Reading a nanobody interface with a FeoA family protein

The target is a bacterial FeoA family protein, one of a group of small proteins associated with ferrous iron uptake.

Target sequence: MQPLHTIEEGASCQVQRIDGDTRFISRITSVGITPGCTIKVLRNKPFAPILVYSRDTVLAINKNEANRLLVKGDG

Starting nanobody sequence: EVQLVESGGGVVQPGGSLRLSCAASGFTVSDYDMYWYRQAAGIERELIAYIFDDGSIAYVDSVKGRFTISRDNSENTMYLQMNSLRAEDTGLYYCARVGPLPEDTIFPVSEYAHWGQGTLVTVSS

The two are predicted to dock like this:
């Protein structure tokens, strides 16, 4: 189980845990990120938001917030 | 003024091909992340493919192997070559320029997109 920002571009992962206060968890959930969902990392470059694909949409995630999304790599 | 004009849509038989164009003005296509989305009736826009400013390209699984995204910087134009078309590919196809993105939080990138008017693709059996 590892932070989302450690997943390489092109890889898929499954969300295992979201670490944060109620406000943060509510925001993440409102964009469709929940434990058990699968996301694909589209772009992960230094000094830029991480871009991921989830539920037919592309999301930008700030690197500090990506540290709070703990994921399991797909295989 | 930022403008995107899609063209190349039309009516095609299943198994056929179309080439969509996205002509850009007011910005340089290679400076931005560029996307193709499509929208079938009664459904929200869905991602198809992208080409990022660094040249990275990817496709959603449903079109992978059939569609090819490219850009021609001398023409300031992005393209989508669509082969082996199926009825489920019918819809309004949009190109989008995304960015600049804020560094603040999590959000769909489409909230910061400039959209074209779309070009209609109909795959009739």
């Amino acid at each position: 189980m590892q932070p989302l920002h450690t997943i390489e571009e092109g890889a898929s992962c499954q969300v295992q845990r979201i670490d944060g206060d109620t406000r943060f968890i509510s925001r993440i959930t409102s964009v469709g990120i929940t434990p058990g969902c699968t996301i694909k990392v589209l772009r992960n470059k230094p000094f830029a938001p991480i871009l991921v694909y989830s539920r037919d949409t592309v999301l930008a995630i700030n690197k500090n917030e990506a540290n709070r999304l703990l994921v399991k790599g797909d295989g | 003024e930022v403008q995107l004009v899609e063209s190349g849509g039309g009516v095609v038989q299943p198994g056929g091909s179309l080439r969509l164009s996205c002509a850009a003005s007011g910005f340089t296509v290679s400076d931005y992340d560029m996307y193709w989305y499509r929208q079938a009736a009664g459904i929200e826009r869905e991602l198809i493919a992208y080409i990022f400013d660094d040249g990275s390209i990817a496709y959603v699984d449903s079109v992978k192997g059939r569609f090819t995204i490219s850009r021609d910087n001398s023409e300031n134009t992005m393209y989508l070559q669509m082969n082996s078309l199926r009825a489920e590919d019918t819809g309004l196809y949009y190109c989008a320029r995304v960015g600049p993105l804020p560094e603040d939080t999590i959000f769909p990138v489409s909230e910061y997109a400039h959209w074209g008017q779309g070009t209609l693709v109909t795959v009739s059996s």

The site centers on target strands carrying Leu42, Leu51, Tyr53, Val58 and Ala60, with the positively charged Lys40, Arg43 and Lys45 nearby and a helical patch at Arg27, Ile28 and Val31. Numbering runs sequentially along each chain and follows no antibody scheme. Every structure and binding outcome here is computed, and nothing has been measured.

At the start, the binder's first two recognition loops, CDR1 and CDR2, bring aspartates to the target's positive charges and aromatic rings to its strands. The third, CDR3, pairs its backbone with target Val58 and Ala60. Each variant mutates the baseline, meaning the best binder so far, and is carried forward only if it is predicted to bind better.

Q: Should the D104N/T105N variant bind the target worse than the baseline?

A: No, it is predicted to bind about the same. In CDR3, Asn104 stays peripheral, while Asn105 turns threonine's glancing contacts into a backbone hydrogen bond with target Asn62 and packing against Glu65. Binder Glu103 loses its own bond to that asparagine, so the changes may cancel.

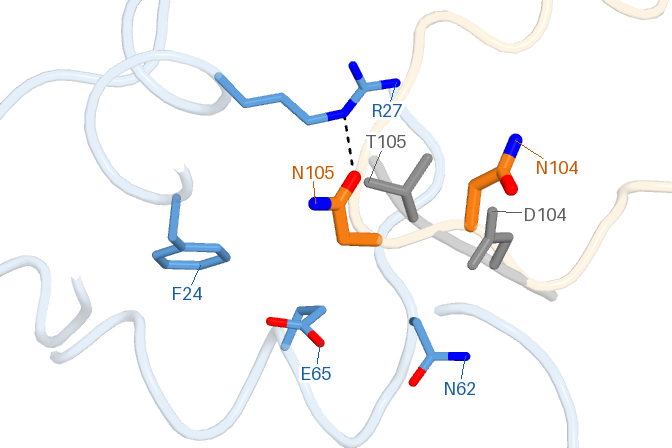
D104N/T105N, with old side chains in gray, new ones in orange, and target Phe24, Arg27, Asn62 and Glu65 in blue. The close-ups each come from a single predicted structure, whose polar contacts are dashed; the text goes by what most predictions agree on, which may be fewer bonds.

Q: Would Y50D/F52E count as an affinity-maturing change?

A: No, it erodes predicted affinity. In CDR2, Tyr50 rests on target Leu42, and Phe52 covers target Leu42, Arg43 and Leu51. With both rings replaced by acids, the binder has no reliable placement, plausibly because charges are costly to bury against leucines.

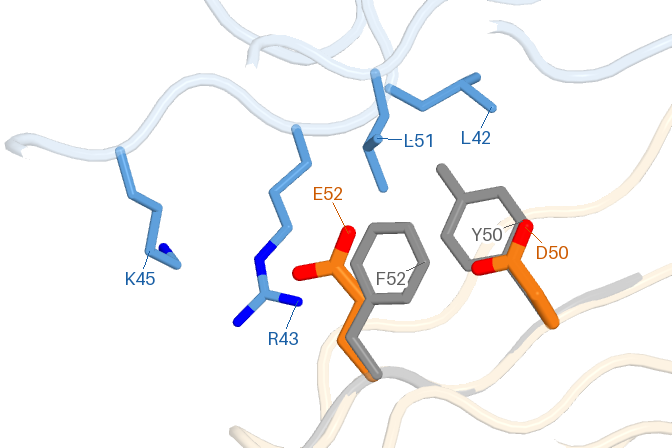
Y50D/F52E laid onto the earlier design's pose, beside target Leu42, Arg43, Lys45 and Leu51.

Q: Does D33S/D53G bind less or more avidly than the baseline?

A: Less avidly, by prediction. Binder Asp33 in CDR1 and Asp53 in CDR2 both form salt bridges with target Arg43. Serine and glycine cannot supply that charge, which may be why the variant finds no convincing bound position.

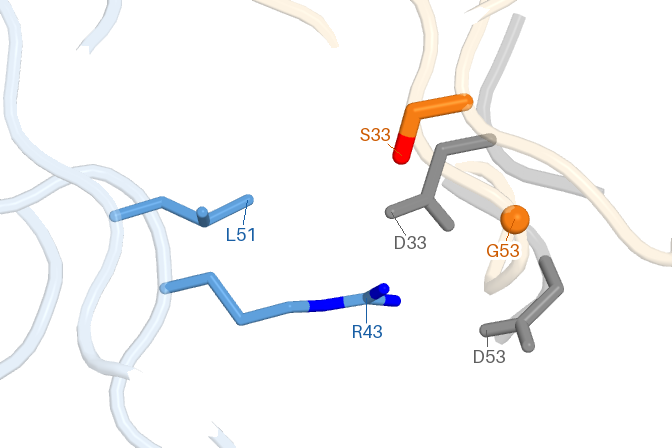
D33S/D53G near target Arg43 and Leu51.

Q: Would Y50F compromise the binder's hold on the target?

A: Unlikely; the predicted hold stays about the same. Binder Phe50 keeps tyrosine's contact with target Leu42 and also reaches Val58, suggesting that the hydroxyl contributes little.

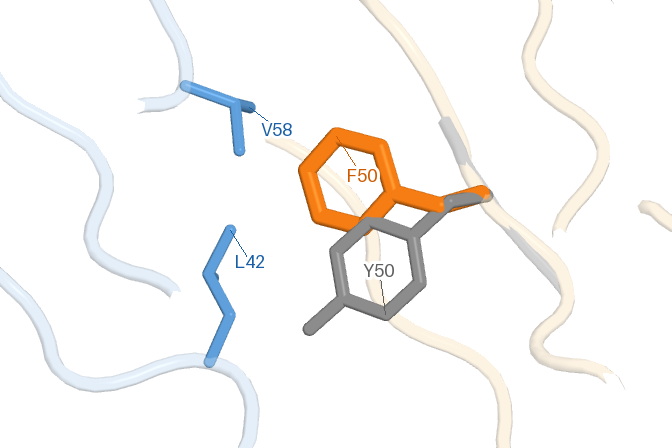
Y50F beside target Leu42 and Val58.

Q: Should we expect V109A to bind worse than the baseline?

A: Yes, it is predicted to bind worse. Val109 in CDR3 shares a backbone hydrogen bond with target Val58 and nestles against Val58 and Ala60. Alanine could make the same bond, yet the variant's placement becomes uncertain, so valine's branched side chain probably helps seat the loop.

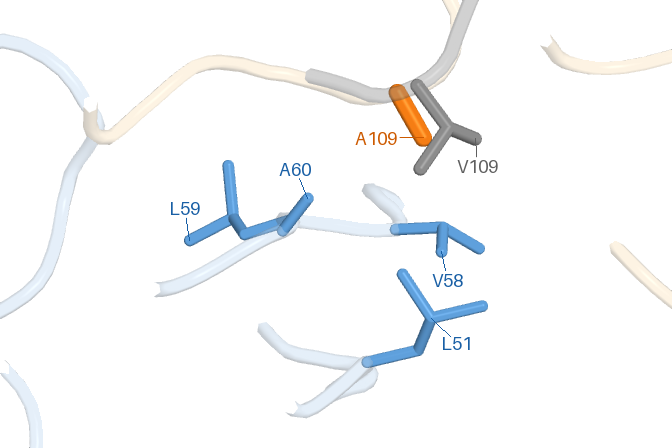
V109A with target Leu51, Val58, Leu59 and Ala60.

Q: Would P108Y mature the binder's affinity?

A: No, computed affinity stays flat. Where Pro108 in CDR3 leans on target Leu59, tyrosine also reaches target Val31 and Thr57, and binder Asp104 gains a salt bridge with target Arg27. A wider footprint does not by itself make a better design.

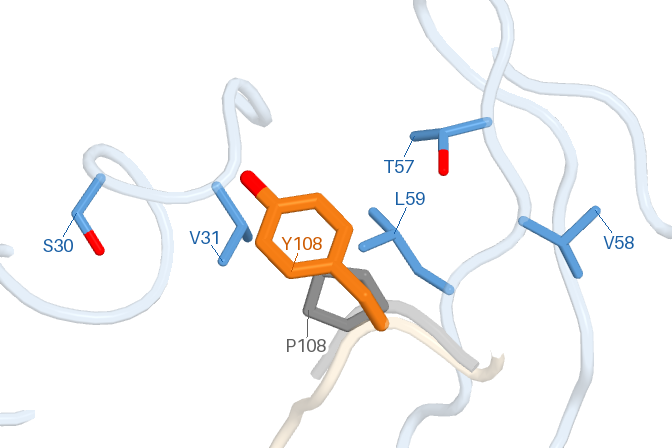
P108Y near target Val31, Thr57 and Leu59.

Q: Is L101P a less or more avid binder than the baseline?

A: Less avid, in the prediction. Leu101 in CDR3 only grazes target Leu51 and Ala60, so direct contacts hardly explain why the proline variant lacks a dependable pose. Proline restricts the backbone and may disturb the loop's shape.

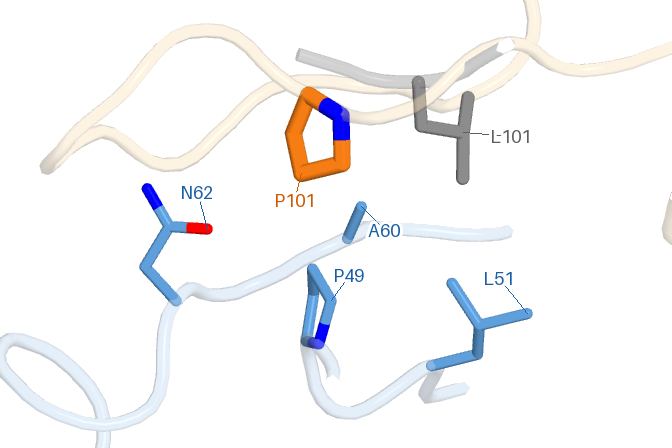
L101P near target Pro49, Leu51, Ala60 and Asn62.

Q: Is I106H likely to loosen the binder's hold?

A: No, the modelled hold is much the same. Ile106 in CDR3 lies against target Arg27, Ile28, Val31 and Ile61. Histidine trades this for packing and a hydrogen bond with target Glu65, while binder Thr105 settles against target Pro49 and Ala60, perhaps making up the difference.

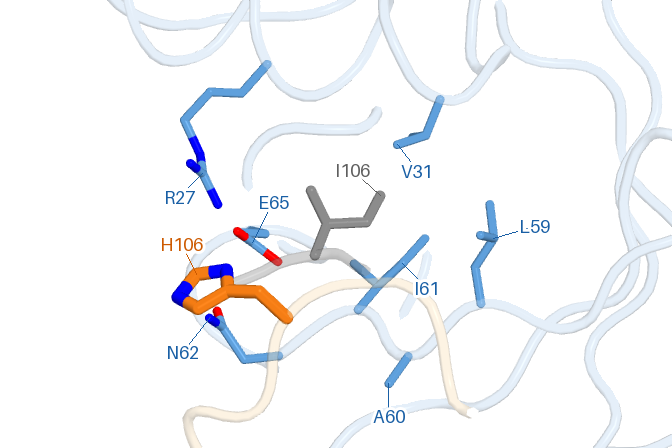
I106H among target Arg27, Val31, Ile61 and Glu65.

Q: Should A58F/I106F bind worse than the baseline, which is still the starting design?

A: No, it is predicted to bind better, and it becomes the new baseline. Ala58 in CDR2 has no lasting contact, whereas Phe58 reaches target Lys40, Leu42 and Tyr53, a surface suited to a broad nonpolar ring. Binder Phe106 keeps most of isoleucine's partners, giving up target Val31 and adding Phe24 and Glu65. Binder Tyr50 also shifts from target Leu42 to Val58. The mutations arrive together, so neither can take sole credit.

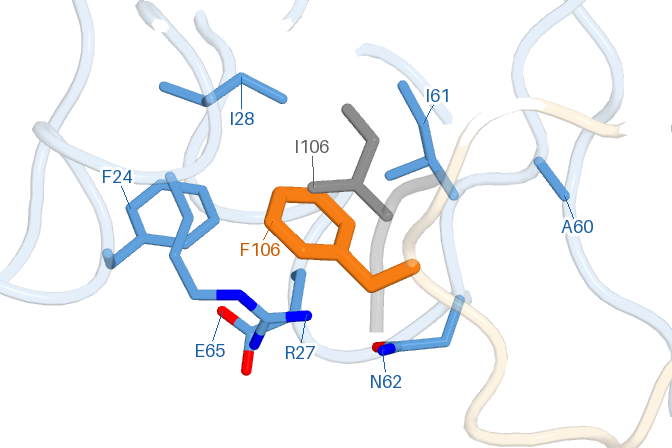
I106F among target Phe24, Arg27, Ile28, Ile61 and Glu65.

Q: Is P102Y/D104L an affinity-maturing change?

A: No, predicted affinity falls. In CDR3, Tyr102 only brushes target Pro49, as proline does, while Leu104 loses the hydrogen bond from the Asp104 backbone to target Asn62. The larger nonpolar side chains seem to offer little in return.

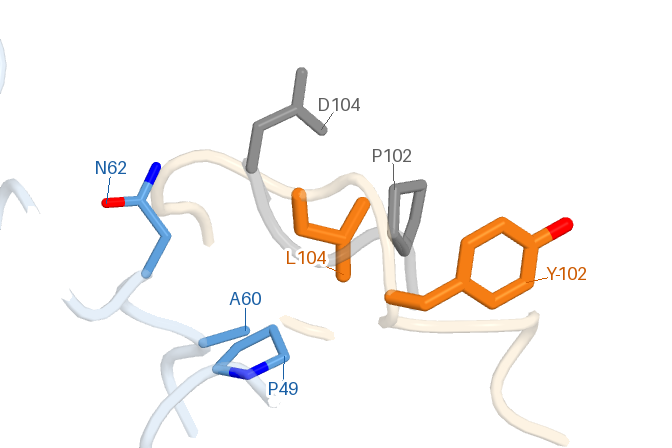
P102Y/D104L near target Pro49, Ala60 and Asn62.

Q: Does F107G bind the target less or more avidly?

A: Far more avidly, by prediction, and it is carried forward. This CDR3 position pairs its backbone with target Ala60 as either phenylalanine or glycine, and no new contact explains the gain. Removing the ring may relieve crowding, or glycine's flexibility may let the backbone pair with less strain.

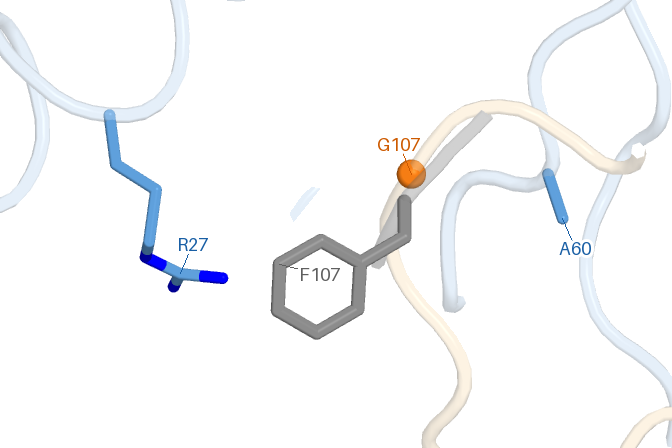
F107G beside target Arg27 and Ala60.

Q: Would Y50V compromise the hold on the target?

A: Unlikely; the hold is predicted to tighten, and Y50V joins the baseline. Binder Tyr50 rests on target Val58, whereas valine makes no consistent contact. Binder Tyr35 now meets that target valine, and binder Asp33 and Asp53 regain salt bridges with target Arg43 as binder Asp54 loses its own. Although framework contacts with target Asp56 disappear, the smaller residue may let its neighbors settle more favorably.

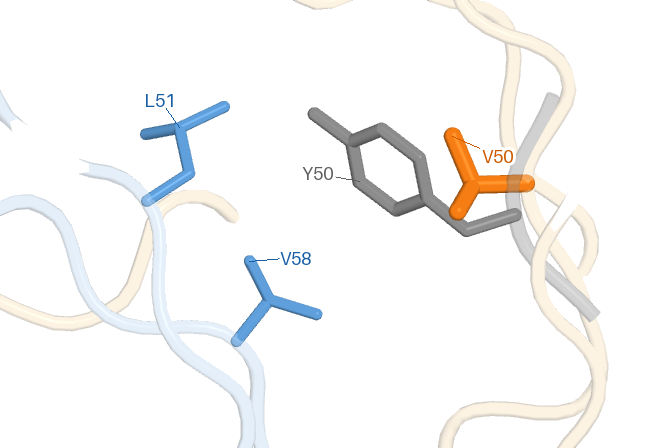
Y50V near target Leu51 and Val58.

Q: Should T105R bind worse than this baseline?

A: Yes, weaker binding is predicted. In CDR3, arginine keeps threonine's packing against target Ala60 and its backbone bond with target Asn62, so the contacts do not explain the loss. A long, positive side chain may be a poor match for a site already rich in positive charge.

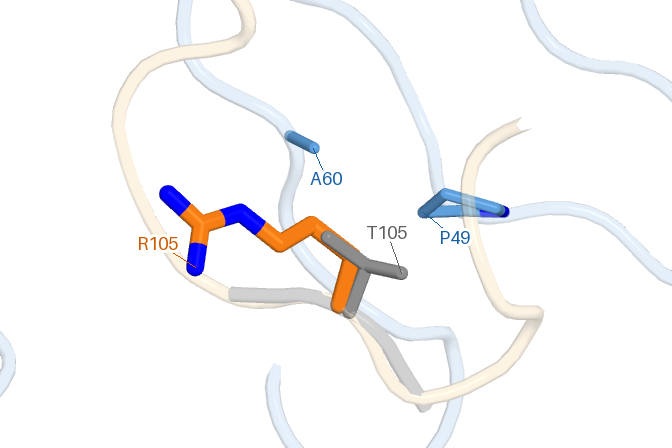
T105R beside target Pro49 and Ala60.

Q: Would Y35L/L101A be considered affinity-maturing?

A: No, it sharply erodes predicted affinity. Tyr35 in CDR1 presses against target Val58, which leucine scarcely reaches, while binder Ala101 retains leucine's contact with target Pro49. Both side chains shrink, so thinner nonpolar packing is a plausible cause, though their shares cannot be separated.

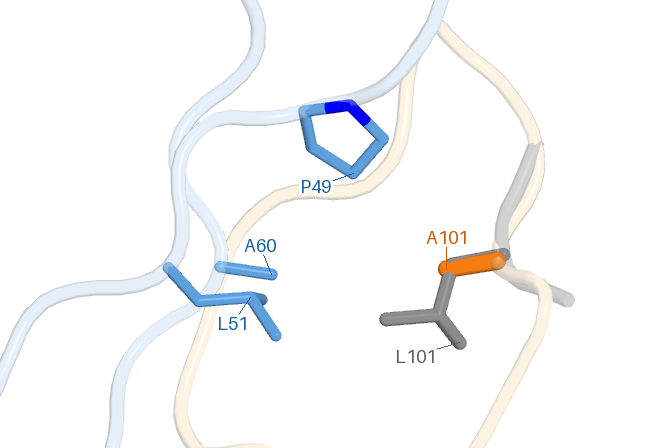
L101A near target Pro49, Leu51 and Ala60.

Q: Does E103D bind less or more avidly than the baseline?

A: About equally avidly, as computed. The shorter CDR3 acid leaves target Phe47 and Ala48 and only skims Pro49 and Asn62. Either the glutamate's packing matters little, or gains elsewhere, such as binder Val109 meeting target Ala60, offset it.

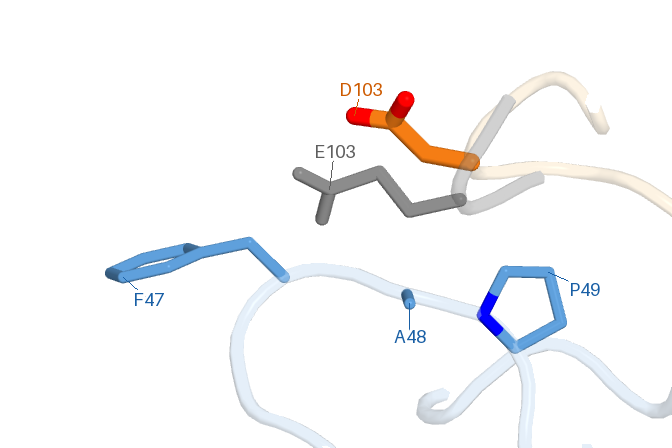
E103D beside target Phe47, Ala48 and Pro49.

Q: Would P102W/G107V weaken the binder's hold?

A: Yes, the predicted hold is far weaker. Binder Trp102 stays as marginal to target Pro49 as proline is, and binder Val107 keeps the backbone bond with target Ala60. Neighboring binder Thr105, however, stops packing against that alanine. A branched residue replacing glycine may distort this stretch, though the tryptophan could also contribute.

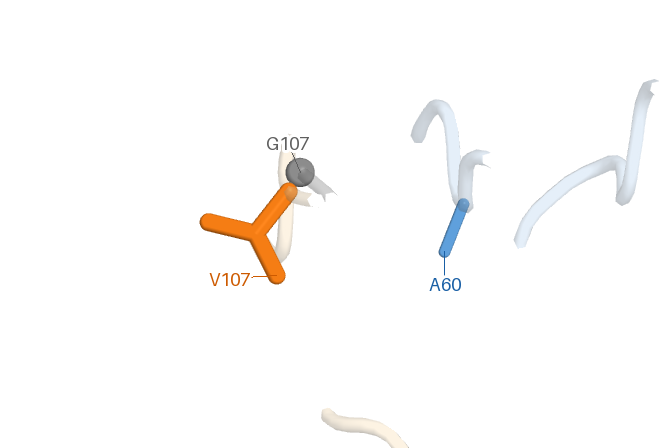
G107V beside target Ala60.

Q: Should F58V/G107W bind worse than the baseline?

A: Yes, it is predicted to bind far worse. Valine at binder position 58 still touches target Leu42 but loses the ring's reach to Lys40 and Tyr53. Binder Trp107 keeps the backbone bond with target Ala60 while restoring bulk where its removal helps. Either mutation, or both, could be responsible.

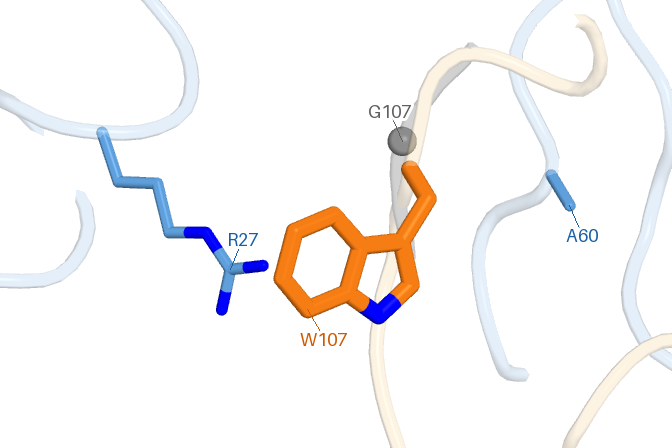
G107W beside target Arg27 and Ala60.

Q: Would F52R/S56M mature affinity?

A: No, modelled affinity declines. In CDR2, Phe52 covers target Leu42, Arg43 and Leu51. Arginine instead forms a salt bridge with target Glu9 and a hydrogen bond to the Leu42 backbone, but sits near the target's positive Arg43 and Lys45. Repulsion and lost packing may outweigh the new bonds. Binder Met56, meanwhile, loses serine's faint contact with target Arg43.

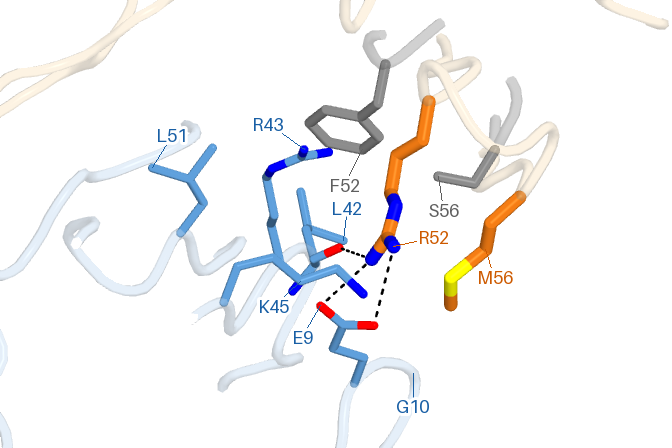
F52R/S56M among target Glu9, Leu42, Arg43, Lys45 and Leu51.

Q: Is D54Q/F106A less or more avid than the baseline?

A: About equally avid, by prediction. Gln54 in CDR2 swaps a salt bridge with target Lys45 for packing against Arg43, and binder Asp53 picks up the lysine. Binder Ala106 keeps only light contact with the helical patch that phenylalanine covers. The contacts do not fully explain this tolerance, but it suggests that the ring is dispensable in this setting.

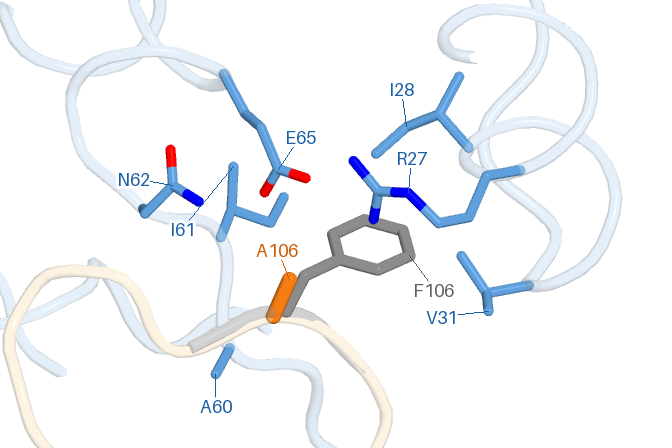
F106A among target Arg27, Ile28, Val31 and Glu65.

The best design overall carries Y50V/A58F/I106F/F107G. It is predicted to bind far better than the start, and its interface is modelled with confidence.

Final sequence: EVQLVESGGGVVQPGGSLRLSCAASGFTVSDYDMYWYRQAAGIERELIAVIFDDGSIFYVDSVKGRFTISRDNSENTMYLQMNSLRAEDTGLYYCARVGPLPEDTFGPVSEYAHWGQGTLVTVSS

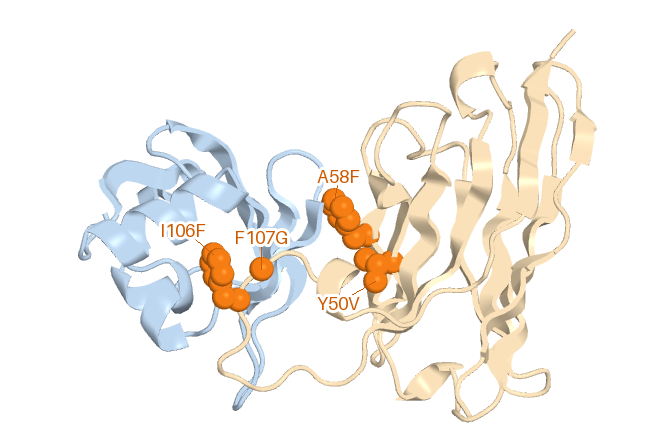
The final complex, with the target in pale blue, the binder in pale orange and the side chains of Y50V/A58F/I106F/F107G as orange spheres.

The predictions favor a binder whose CDR3 backbone lies along the target, with binder Thr105, Gly107 and Val109 hydrogen-bonded to target Asn62, Ala60 and Val58, respectively. Glycine at 107 brings the largest gain from a single mutation, and valine does better than alanine at 109. Over the target's strands, the favored binder has aromatic rings: Tyr35 on target Val58, Phe52 on target Leu42, Arg43 and Leu51, and Phe58 on target Lys40, Leu42 and Tyr53. Acids at binder positions 33 and 53 complement target Arg43. The evidence for these rings and acids comes from paired mutations, whereas the preference for valine over tyrosine at binder position 50 is isolated.

The predictions disfavor bulk at binder position 107, proline at 101 and arginine at 105, as well as the variants that put either charge at 52. Binder positions 103, 106 and 108 are more forgiving of the substitutions tried. Extra contacts there appear to matter less than a well-seated CDR3 backbone, nonpolar cover for the strands and negative charge facing the target's basic patch.